Nanobody design against heme oxygenase from Pseudomonadota

Target, heme oxygenase: MTSSTRSLLVLLREGTEANHQRLEEHPLLRPLMASTLSLEQYSRVIAAFAGFYAALERGIQELSSGIDFPGYHYEPRLPLLLDDLAALPVCTVVPCTVAPEYSNENELVGMLYVLEGATQGGRVIAPRVQQHLALSETSGARYFNFYRQDSWREFRAMVEKRQEHYDCHRARDAACATFDNLYSHLEHCLSNSGDLFSERHDQ

Starting nanobody, numbered sequentially along its chain: QVQLAESGGGLVQPGGSLRLSCSASGGTSRISRMGWYRQAPGKQRELVASIYFIYPDYTNYADSVKGRFTISRDNVEKRVYLEMNNLKPEDTAVYYCNAMERRTDYWGQGTQVTVSS

Predicted complex (target, then binder):
Amino acid sequence: MTSSTRSLLVLLREGTEANHQRLEEHPLLRPLMASTLSLEQYSRVIAAFAGFYAALERGIQELSSGIDFPGYHYEPRLPLLLDDLAALPVCTVVPCTVAPEYSNENELVGMLYVLEGATQGGRVIAPRVQQHLALSETSGARYFNFYRQDSWREFRAMVEKRQEHYDCHRARDAACATFDNLYSHLEHCLSNSGDLFSERHDQ
Amino acid sequence: QVQLAESGGGLVQPGGSLRLSCSASGGTSRISRMGWYRQAPGKQRELVASIYFIYPDYTNYADSVKGRFTISRDNVEKRVYLEMNNLKPEDTAVYYCNAMERRTDYWGQGTQVTVSS
């Protein structure tokens, strides 16, 4: 297909479309677009994301320290998620046990595509949760307001400049796996009532 | 209300090391993170390092201190440490302990770190 051979970003979008659609229909995420969204449902999403990003961002820190991404620097989302949780009803963070096995630059680019692209959903979600739940970009909705940063634009520019250096099939497969890992993690969050068992101060 | 007590600042030569300590007391049960900020004269307060109390703990560092500074915590008490190695003149600042309890940031009084020959 000529579009696939012309751009890695097009290959990633087309190759992950089904995985992305399945994720959007997940019972934990679907309420984000509902007018009946409760603060408890929202807190469960933020807590689920915190567990997922905690696992992935540790791997990103380790792998990316030796990789040059011209014009692009991944900004951790976990601090935003954790600060959001502090402003929300108590909700257990379920650890993500699906460790990423991404071991090279090609796979990292695929994973980063998913994380950077997913952040763009905040353009729709942030205004809704702020209005419906009386949240703000400094209280409860920090993560979903991250889309306001230039991160996605800088990522796309970097990929366009460097795409000939990447194995596009490895990147696509890693992006698909990243969506699937998030889906599996959300399934864990549904089936696991989750006890607040950590070194948190509120014990 | 949360109260923070800092210690460990001082004067040190470039390349030297210091260890800062911060203890939290008062209503500490809902502290979700603690950390260190610094402020040089005429500049805005900036994050140095933070530690979030989740399983496992998550640490975050400013780019300027990565690899030189380490934040850690006491297993038993709400106490955090900042180990500062290979100190540089640009690290000179007042260092403030910070804790977030629920929605509120609490601050210590600050401790001076001066890196000078």

All structures and binding effects described here were computed, not measured.

1. Swapping in S29→I + I31→S + R103→Y was predicted to leave the nanobody a weaker binder. The mutations exchanged polar and hydrophobic character at neighboring CDR1 sites and replaced a CDR3 charge with an aromatic ring. Neither the start nor the variant had a reliable pose, so contacts could not explain the decline. The start remained the current lead.

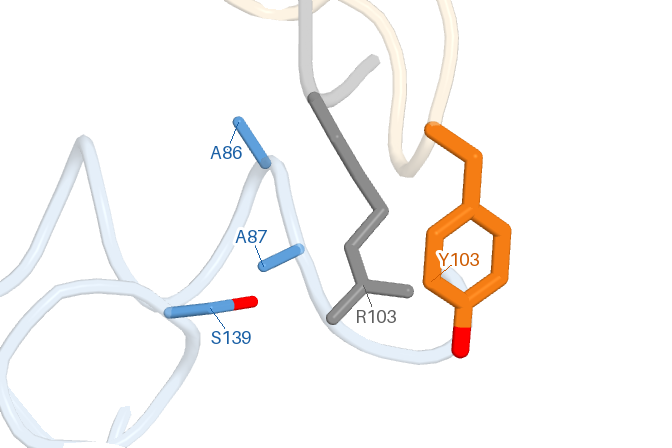
R103→Y near target A86, A87 and S139, with the old side chain gray, the new one orange and target residues blue. In every panel, a dashed line is a polar contact in that particular model; the description keeps to bonds found in a majority of the models.

2. Grafting I31→V + I54→V onto the current lead loosened its predicted grip. Each mutation removed one carbon from a branched side chain, in CDR1 and CDR2 respectively. Again no dependable pose emerged to offer a reason, and the pair was dropped.

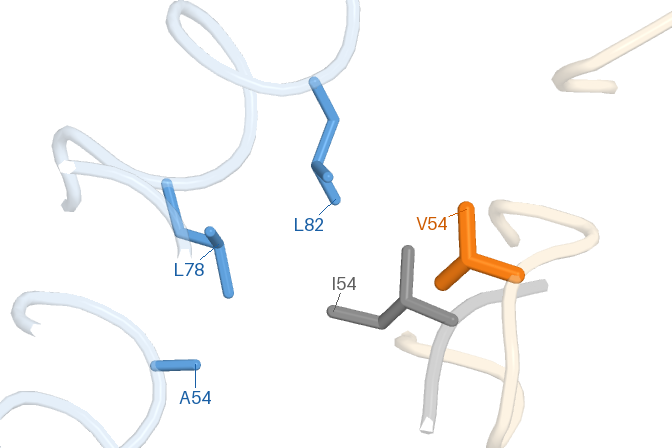
I54→V near target A54, L78 and L82.

3. The D57→G + Y58→W variant was predicted to bind more strongly and became the current lead. A defined pose now appeared. In CDR2, W58 lay against target E57, Q61, P76, L78 and P79, while G57 grazed target L78 and L82. The broad indole plausibly covered this partly hydrophobic surface well, and removing aspartate may have spared burying a charge beside the leucines. Their separate contributions were unresolved.

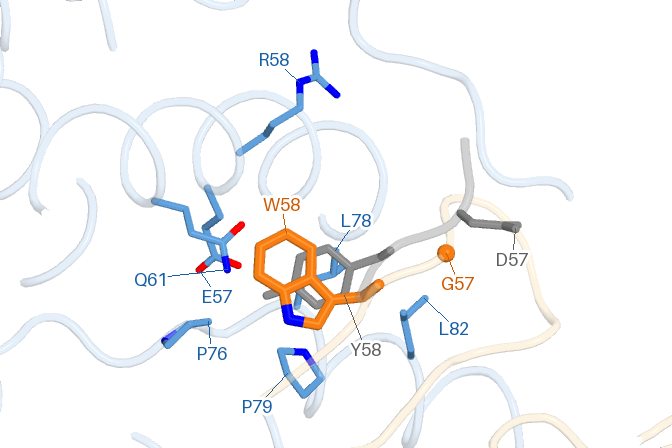
D57→G + Y58→W with target E57, R58, Q61, P76, L78, P79 and L82.

4. For predicted binding, I54→T + G57→R + R103→W was very harmful. In the lead's CDR2, I54 rested on target L82 and G57 sat near the same leucine. In CDR3, R103 contacted target A87 and hydrogen-bonded to target S139. The variant had no reliable pose and was rejected. Added polarity and bulk beside the leucine, or the loss of arginine's hydrogen bond, could have been responsible.

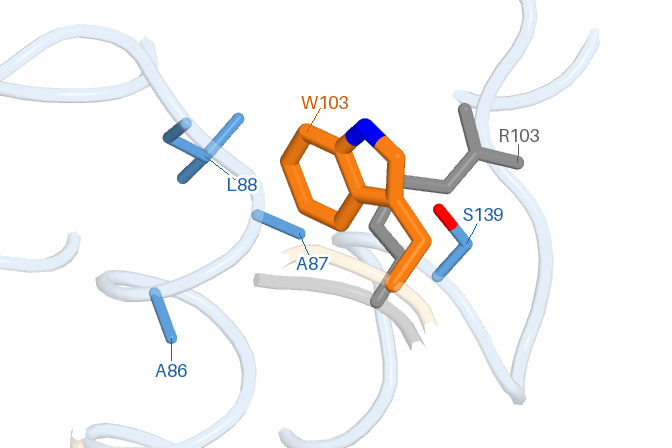
R103→W, laid onto the earlier pose, with target A86, A87, L88 and S139.

5. Swapping in Y55→T + W58→L + M100→K gave a much weaker predicted binder, which was discarded. In CDR2, Y55 had covered target V93 and P95, and W58 the patch around target L78. M100 in CDR3 had leaned on target D83. The pose became uncertain, perhaps because smaller side chains could not replace the aromatic surfaces. Any attraction between lysine and the target's aspartate was not enough to rescue it.

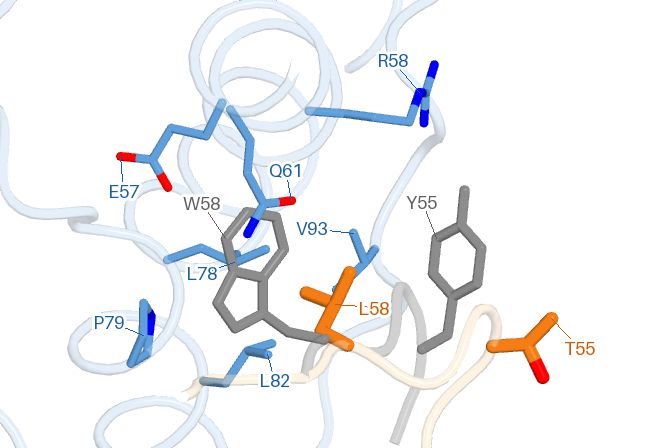
Y55→T + W58→L, laid onto the earlier pose, with target E57, Q61, L78, P79 and V93.

6. Grafting the CDR2 pair Y52→F + P56→A onto the current lead greatly loosened its predicted grip. Y52 had nestled against target P79, L82 and D83, hydrogen-bonding to D83 and the P79 backbone. P56 had contacted target A54 and L78. Phenylalanine lacks the hydroxyl, and alanine lacks proline's ring and backbone restraint. Either loss might explain why no dependable pose remained, and neither mutation was kept.

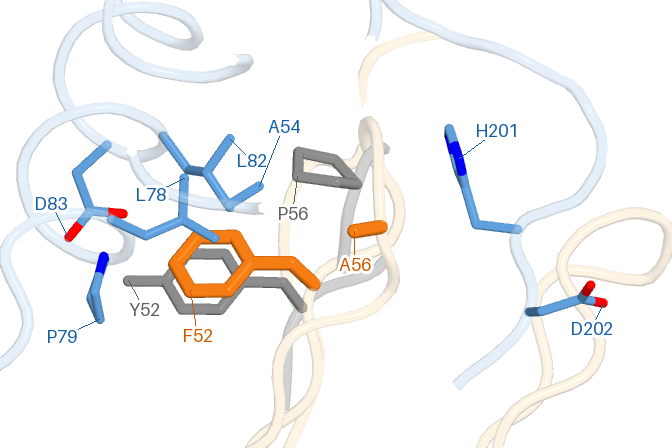
Y52→F + P56→A with target A54, L78, P79, L82 and D83.

7. The Y52→P + Y55→S + R102→I variant had far weaker predicted binding and was set aside. It removed the CDR2 tyrosines that met target P79, L82 and D83 on one side and target V93 and P95 on the other. R102 in CDR3 had only brushed target A86 and A87, so the tyrosines seemed the likelier reason that the pose became unresolved.

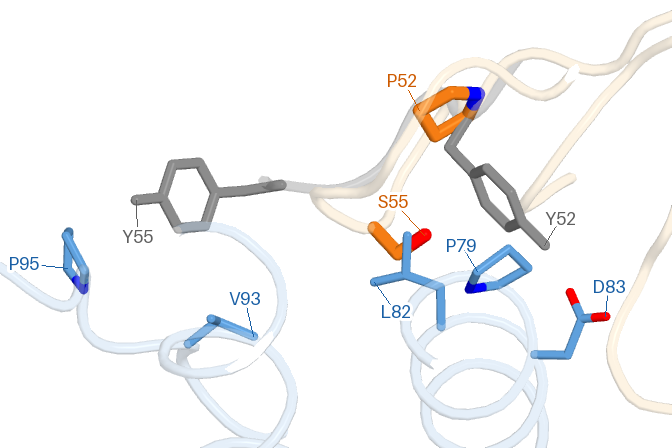
Y52→P + Y55→S, laid onto the earlier pose, with target P79, L82, D83, V93 and P95.

8. For predicted binding, I54→V + Y55→W + R103→N was beneficial, and this variant became the current lead. In CDR2, V54 had only a faint contact with target L82, while W55 retained target V93 and P95 and reached target A54. In CDR3, N103 kept arginine's contacts with target A87 and S139, settled against that serine, and added hydrogen bonds to target R142 and the T138 backbone. A short amide that both donates and accepts hydrogen bonds probably suited this polar site, although the mutation was not tested alone.

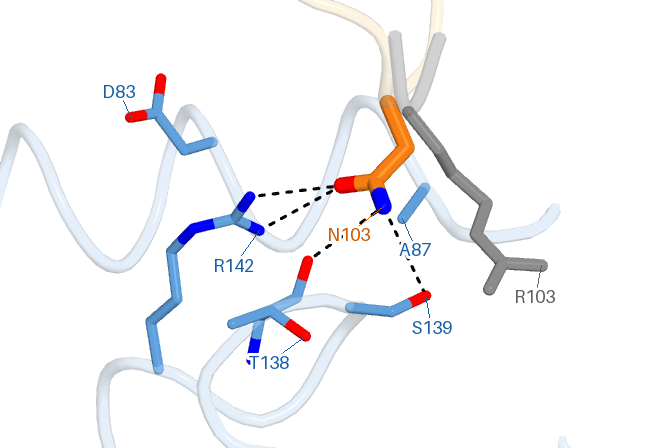
R103→N with target D83, A87, T138, S139 and R142.

9. Swapping in S32→A + W55→Y + T104→V left a much weaker predicted binder, with no trustworthy pose. S32 in CDR1 had grazed target A86, W55 had covered target A54, V93 and P95, and T104 in CDR3 had no persistent partner. Tyrosine had already worked at position 55, so the hydroxyls removed at 32 and 104 were plausible suspects. The lead was retained.

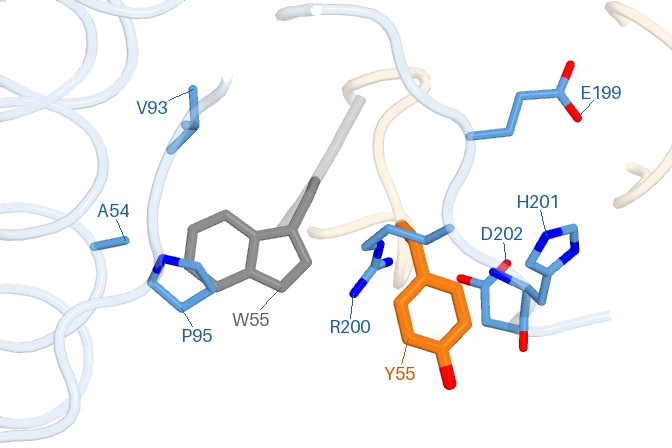
W55→Y, laid onto the earlier pose, with target A54, V93 and P95.

10. Grafting W55→Y + T59→S onto the current lead improved its predicted grip, and both CDR2 mutations were carried forward. Y55 gave up target A54 but still covered target V93 and P95, suggesting that the smaller ring sufficed. Neither threonine nor serine at 59 steadily touched the target. Contacts did not explain the gain, which might have involved the loop's conformation.

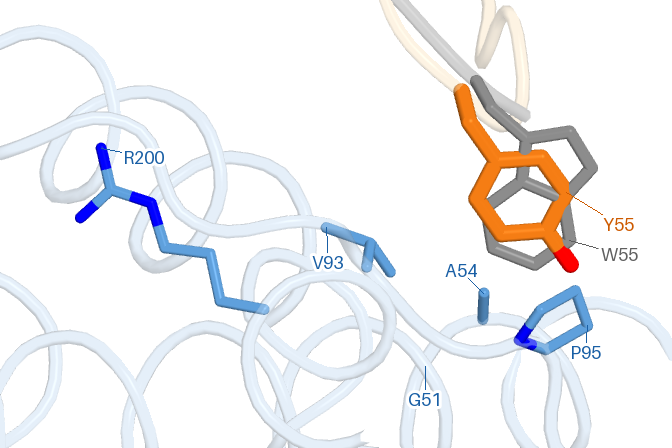
W55→Y with target G51, A54, V93, P95 and R200.

11. The S59→T + T104→V + D105→E variant was predicted to bind far more weakly and was rejected. None of these positions, 59 in CDR2 and the others in CDR3, had a lasting target contact before or after. Yet the nanobody adopted a different pose, hinting that even conservative mutations could alter how the loops were presented.

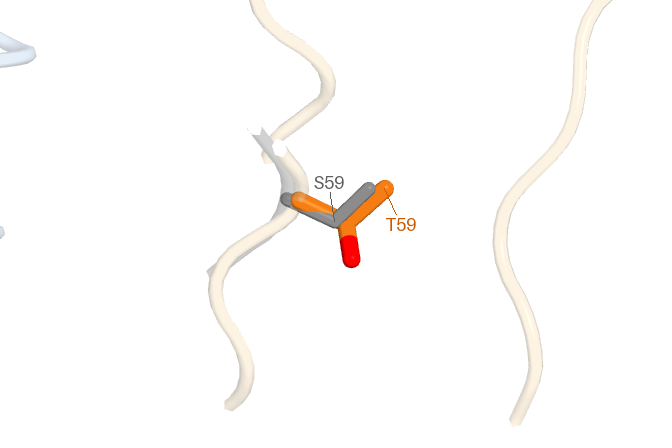
S59→T, with the old binder laid onto the new pose and no target residue close enough to draw.

12. For predicted binding, S32→A + D105→E was harmful, so the lead stood. Alanine in CDR1 brushed target A86 just as serine had, and neither acid at 105 in CDR3 engaged the target. The decline had no visible explanation at the interface.

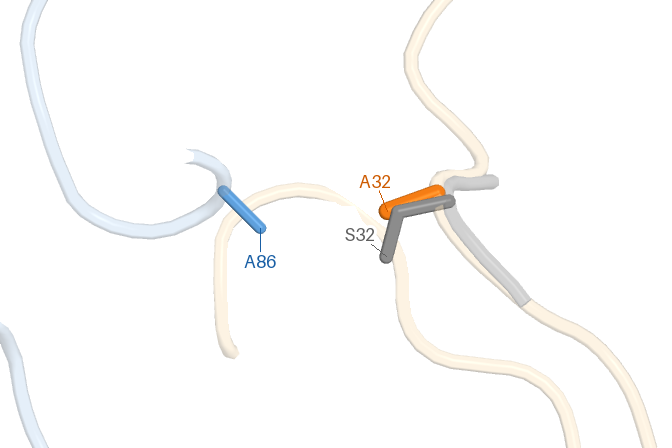
S32→A beside target A86.

13. Swapping in S59→T + E101→R + D105→E produced a much weaker predicted binder, which was dropped. These CDR2 and CDR3 sites stayed free of steady target contacts, and a new hydrogen bond from binder R30 to the target's L88 backbone did not compensate. S59→T and D105→E had also appeared together in variant 11, casting suspicion on one or both.

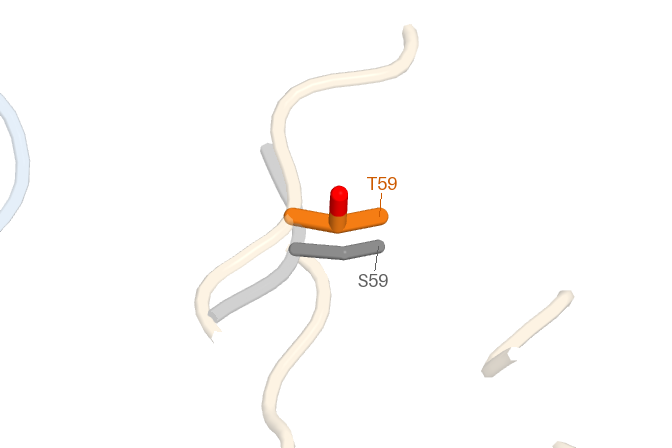
S59→T, with no target residue close enough to draw.

14. Grafting E101→R + T104→V onto the current lead left its predicted grip about the same, and the lead was kept. Neither CDR3 position consistently met the target before or after, although binder N103 lost its packing against target S139. Tolerance of this pair suggested that the other mutations in variants 11 and 13 mattered more.

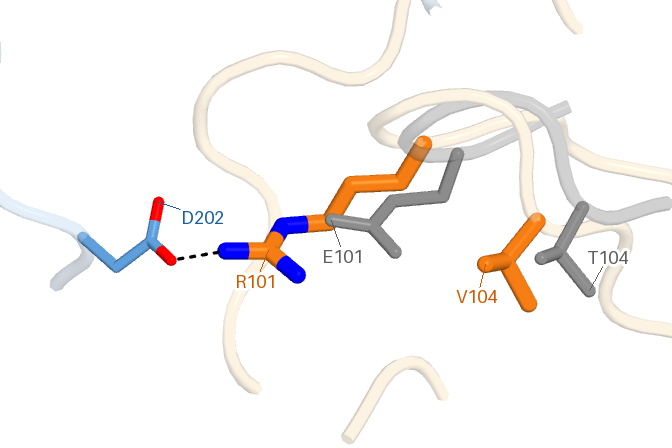
E101→R + T104→V with target D202.

15. The S32→A + T104→V variant showed far weaker predicted binding, lacked a reliable pose and was discarded. The lead's light CDR1 contact with target A86 could hardly explain this, and T104 in CDR3 had no steady contact to lose. Since T104→V had been tolerated in variant 14, while every variant with S32→A had declined, the serine may have helped shape its loop.

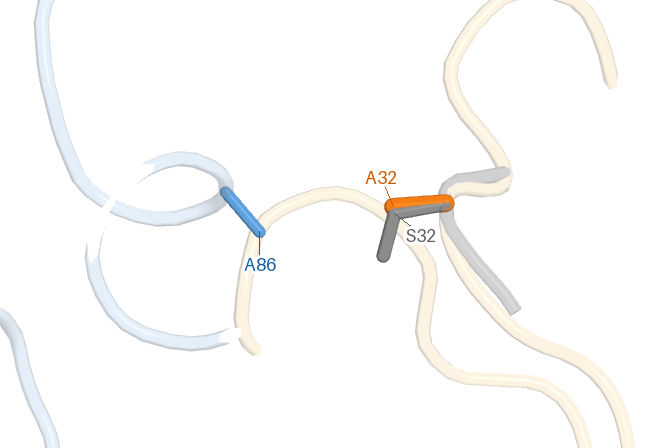
S32→A, laid onto the earlier pose, beside target A86.

16. For predicted binding, S32→N + N103→R was very harmful, and neither was adopted. N32 in CDR1 pressed more fully on target A86. R103 in CDR3 contacted target A87 and hydrogen-bonded to its backbone, but lost asparagine's bonds to target T138, S139 and R142. The pose shifted, costing binder Y52 its packing on target P79 and binder W58 its packing on target E57. Arginine's length and charge probably suited the site beside target R142 less well, though N32 may also have contributed.

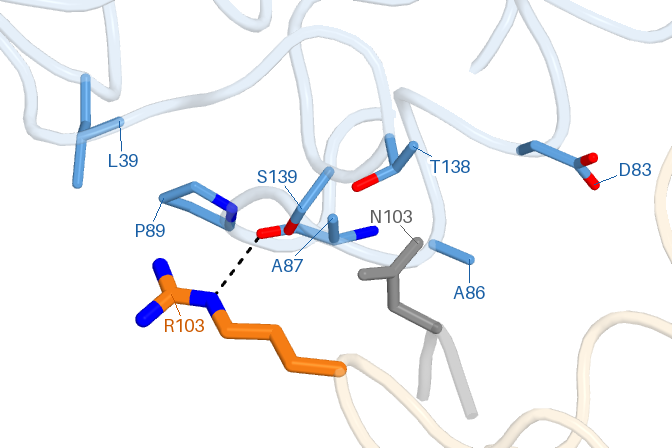
N103→R with target D83, A86, A87, T138 and S139.

17. Swapping in R33→W + P56→N + M100→L left a much weaker predicted binder with no dependable pose, so the lead remained. R33 in CDR1 had formed a salt bridge with target D83, which M100 in CDR3 also touched. P56 in CDR2 had fitted against target A54, L78 and L82. Removing the charge pair and putting a polar amide on that hydrophobic patch were both plausible causes.

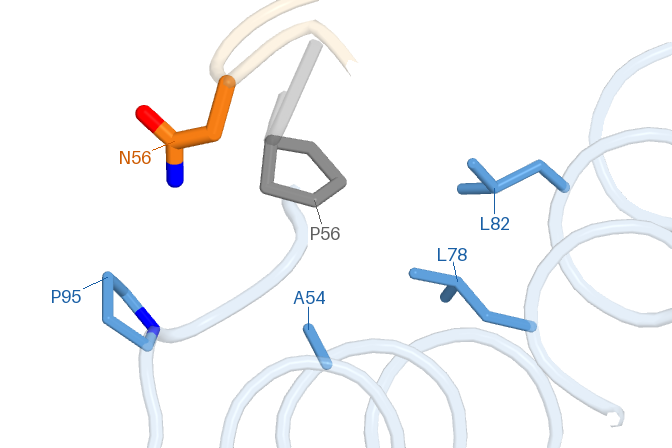
P56→N, laid onto the earlier pose, with target A54, L78, L82 and P95.

18. Grafting S32→R + R102→V onto the current lead greatly loosened its predicted grip, and the pair was rejected. Both positions had only skimmed target A86. Now R32 in CDR1 rested on it, and V102 in CDR3 met target A87. The pose shifted, and although binder W58 gained target L82, binder Y52 lost its packing and backbone hydrogen bond at target P79, and binder Y55 lost target P95. The new contacts apparently came at the expense of more valuable CDR2 ones.

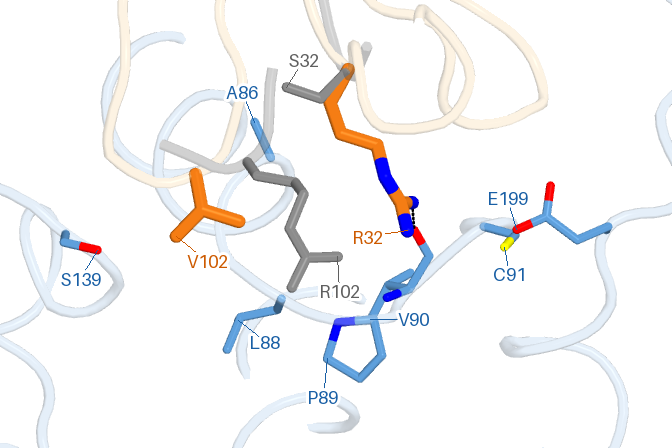
S32→R + R102→V, with the old binder laid onto the new pose, near target A86, L88, P89 and S139.

The best design was variant 10, carrying I54→V + D57→G + Y58→W + T59→S + R103→N relative to the start. It had a confidently modelled interface and far better predicted binding than the starting nanobody.

Final sequence: QVQLAESGGGLVQPGGSLRLSCSASGGTSRISRMGWYRQAPGKQRELVASIYFVYPGWSNYADSVKGRFTISRDNVEKRVYLEMNNLKPEDTAVYYCNAMERNTDYWGQGTQVTVSS

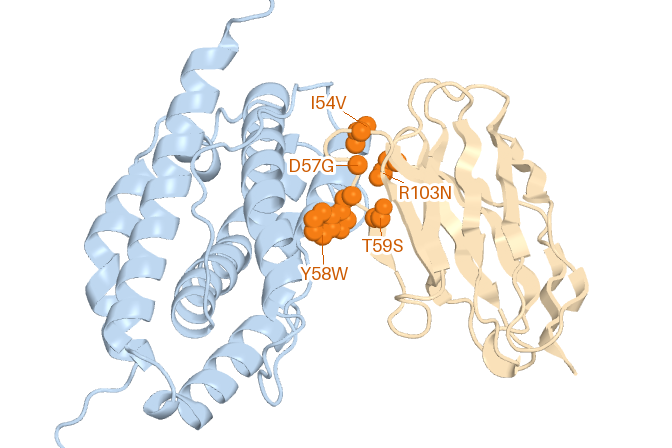
The final complex, with the target pale blue, the binder pale orange and side chains differing from the start as orange spheres.

The predictions favored rings in CDR2 against the target's helical surface and adjoining loops. Binder W58 covered target E57, R58, Q61 and L78, binder P56 fitted against target A54, L78 and L82, and an aromatic at binder 55 covered target V93 and P95. Binder Y52 combined packing on target P79, L82 and D83 with hydrogen bonding. Target D83 also took a salt bridge from binder R33 and packing from binder M100. At binder 103, the favored side chain was a short amide linking target T138, S139 and R142.

Because mutations came in groups, these preferences remained inferences. The predictions favored keeping glycine at binder 57, serine at 32 and 59, and aspartate at 105, despite their sparse or absent contacts. They argued against shrinking the CDR2 aromatics to non-aromatic residues, placing polar groups against target L78 and L82, or adding bulk near target A86 at the cost of the CDR2 contacts.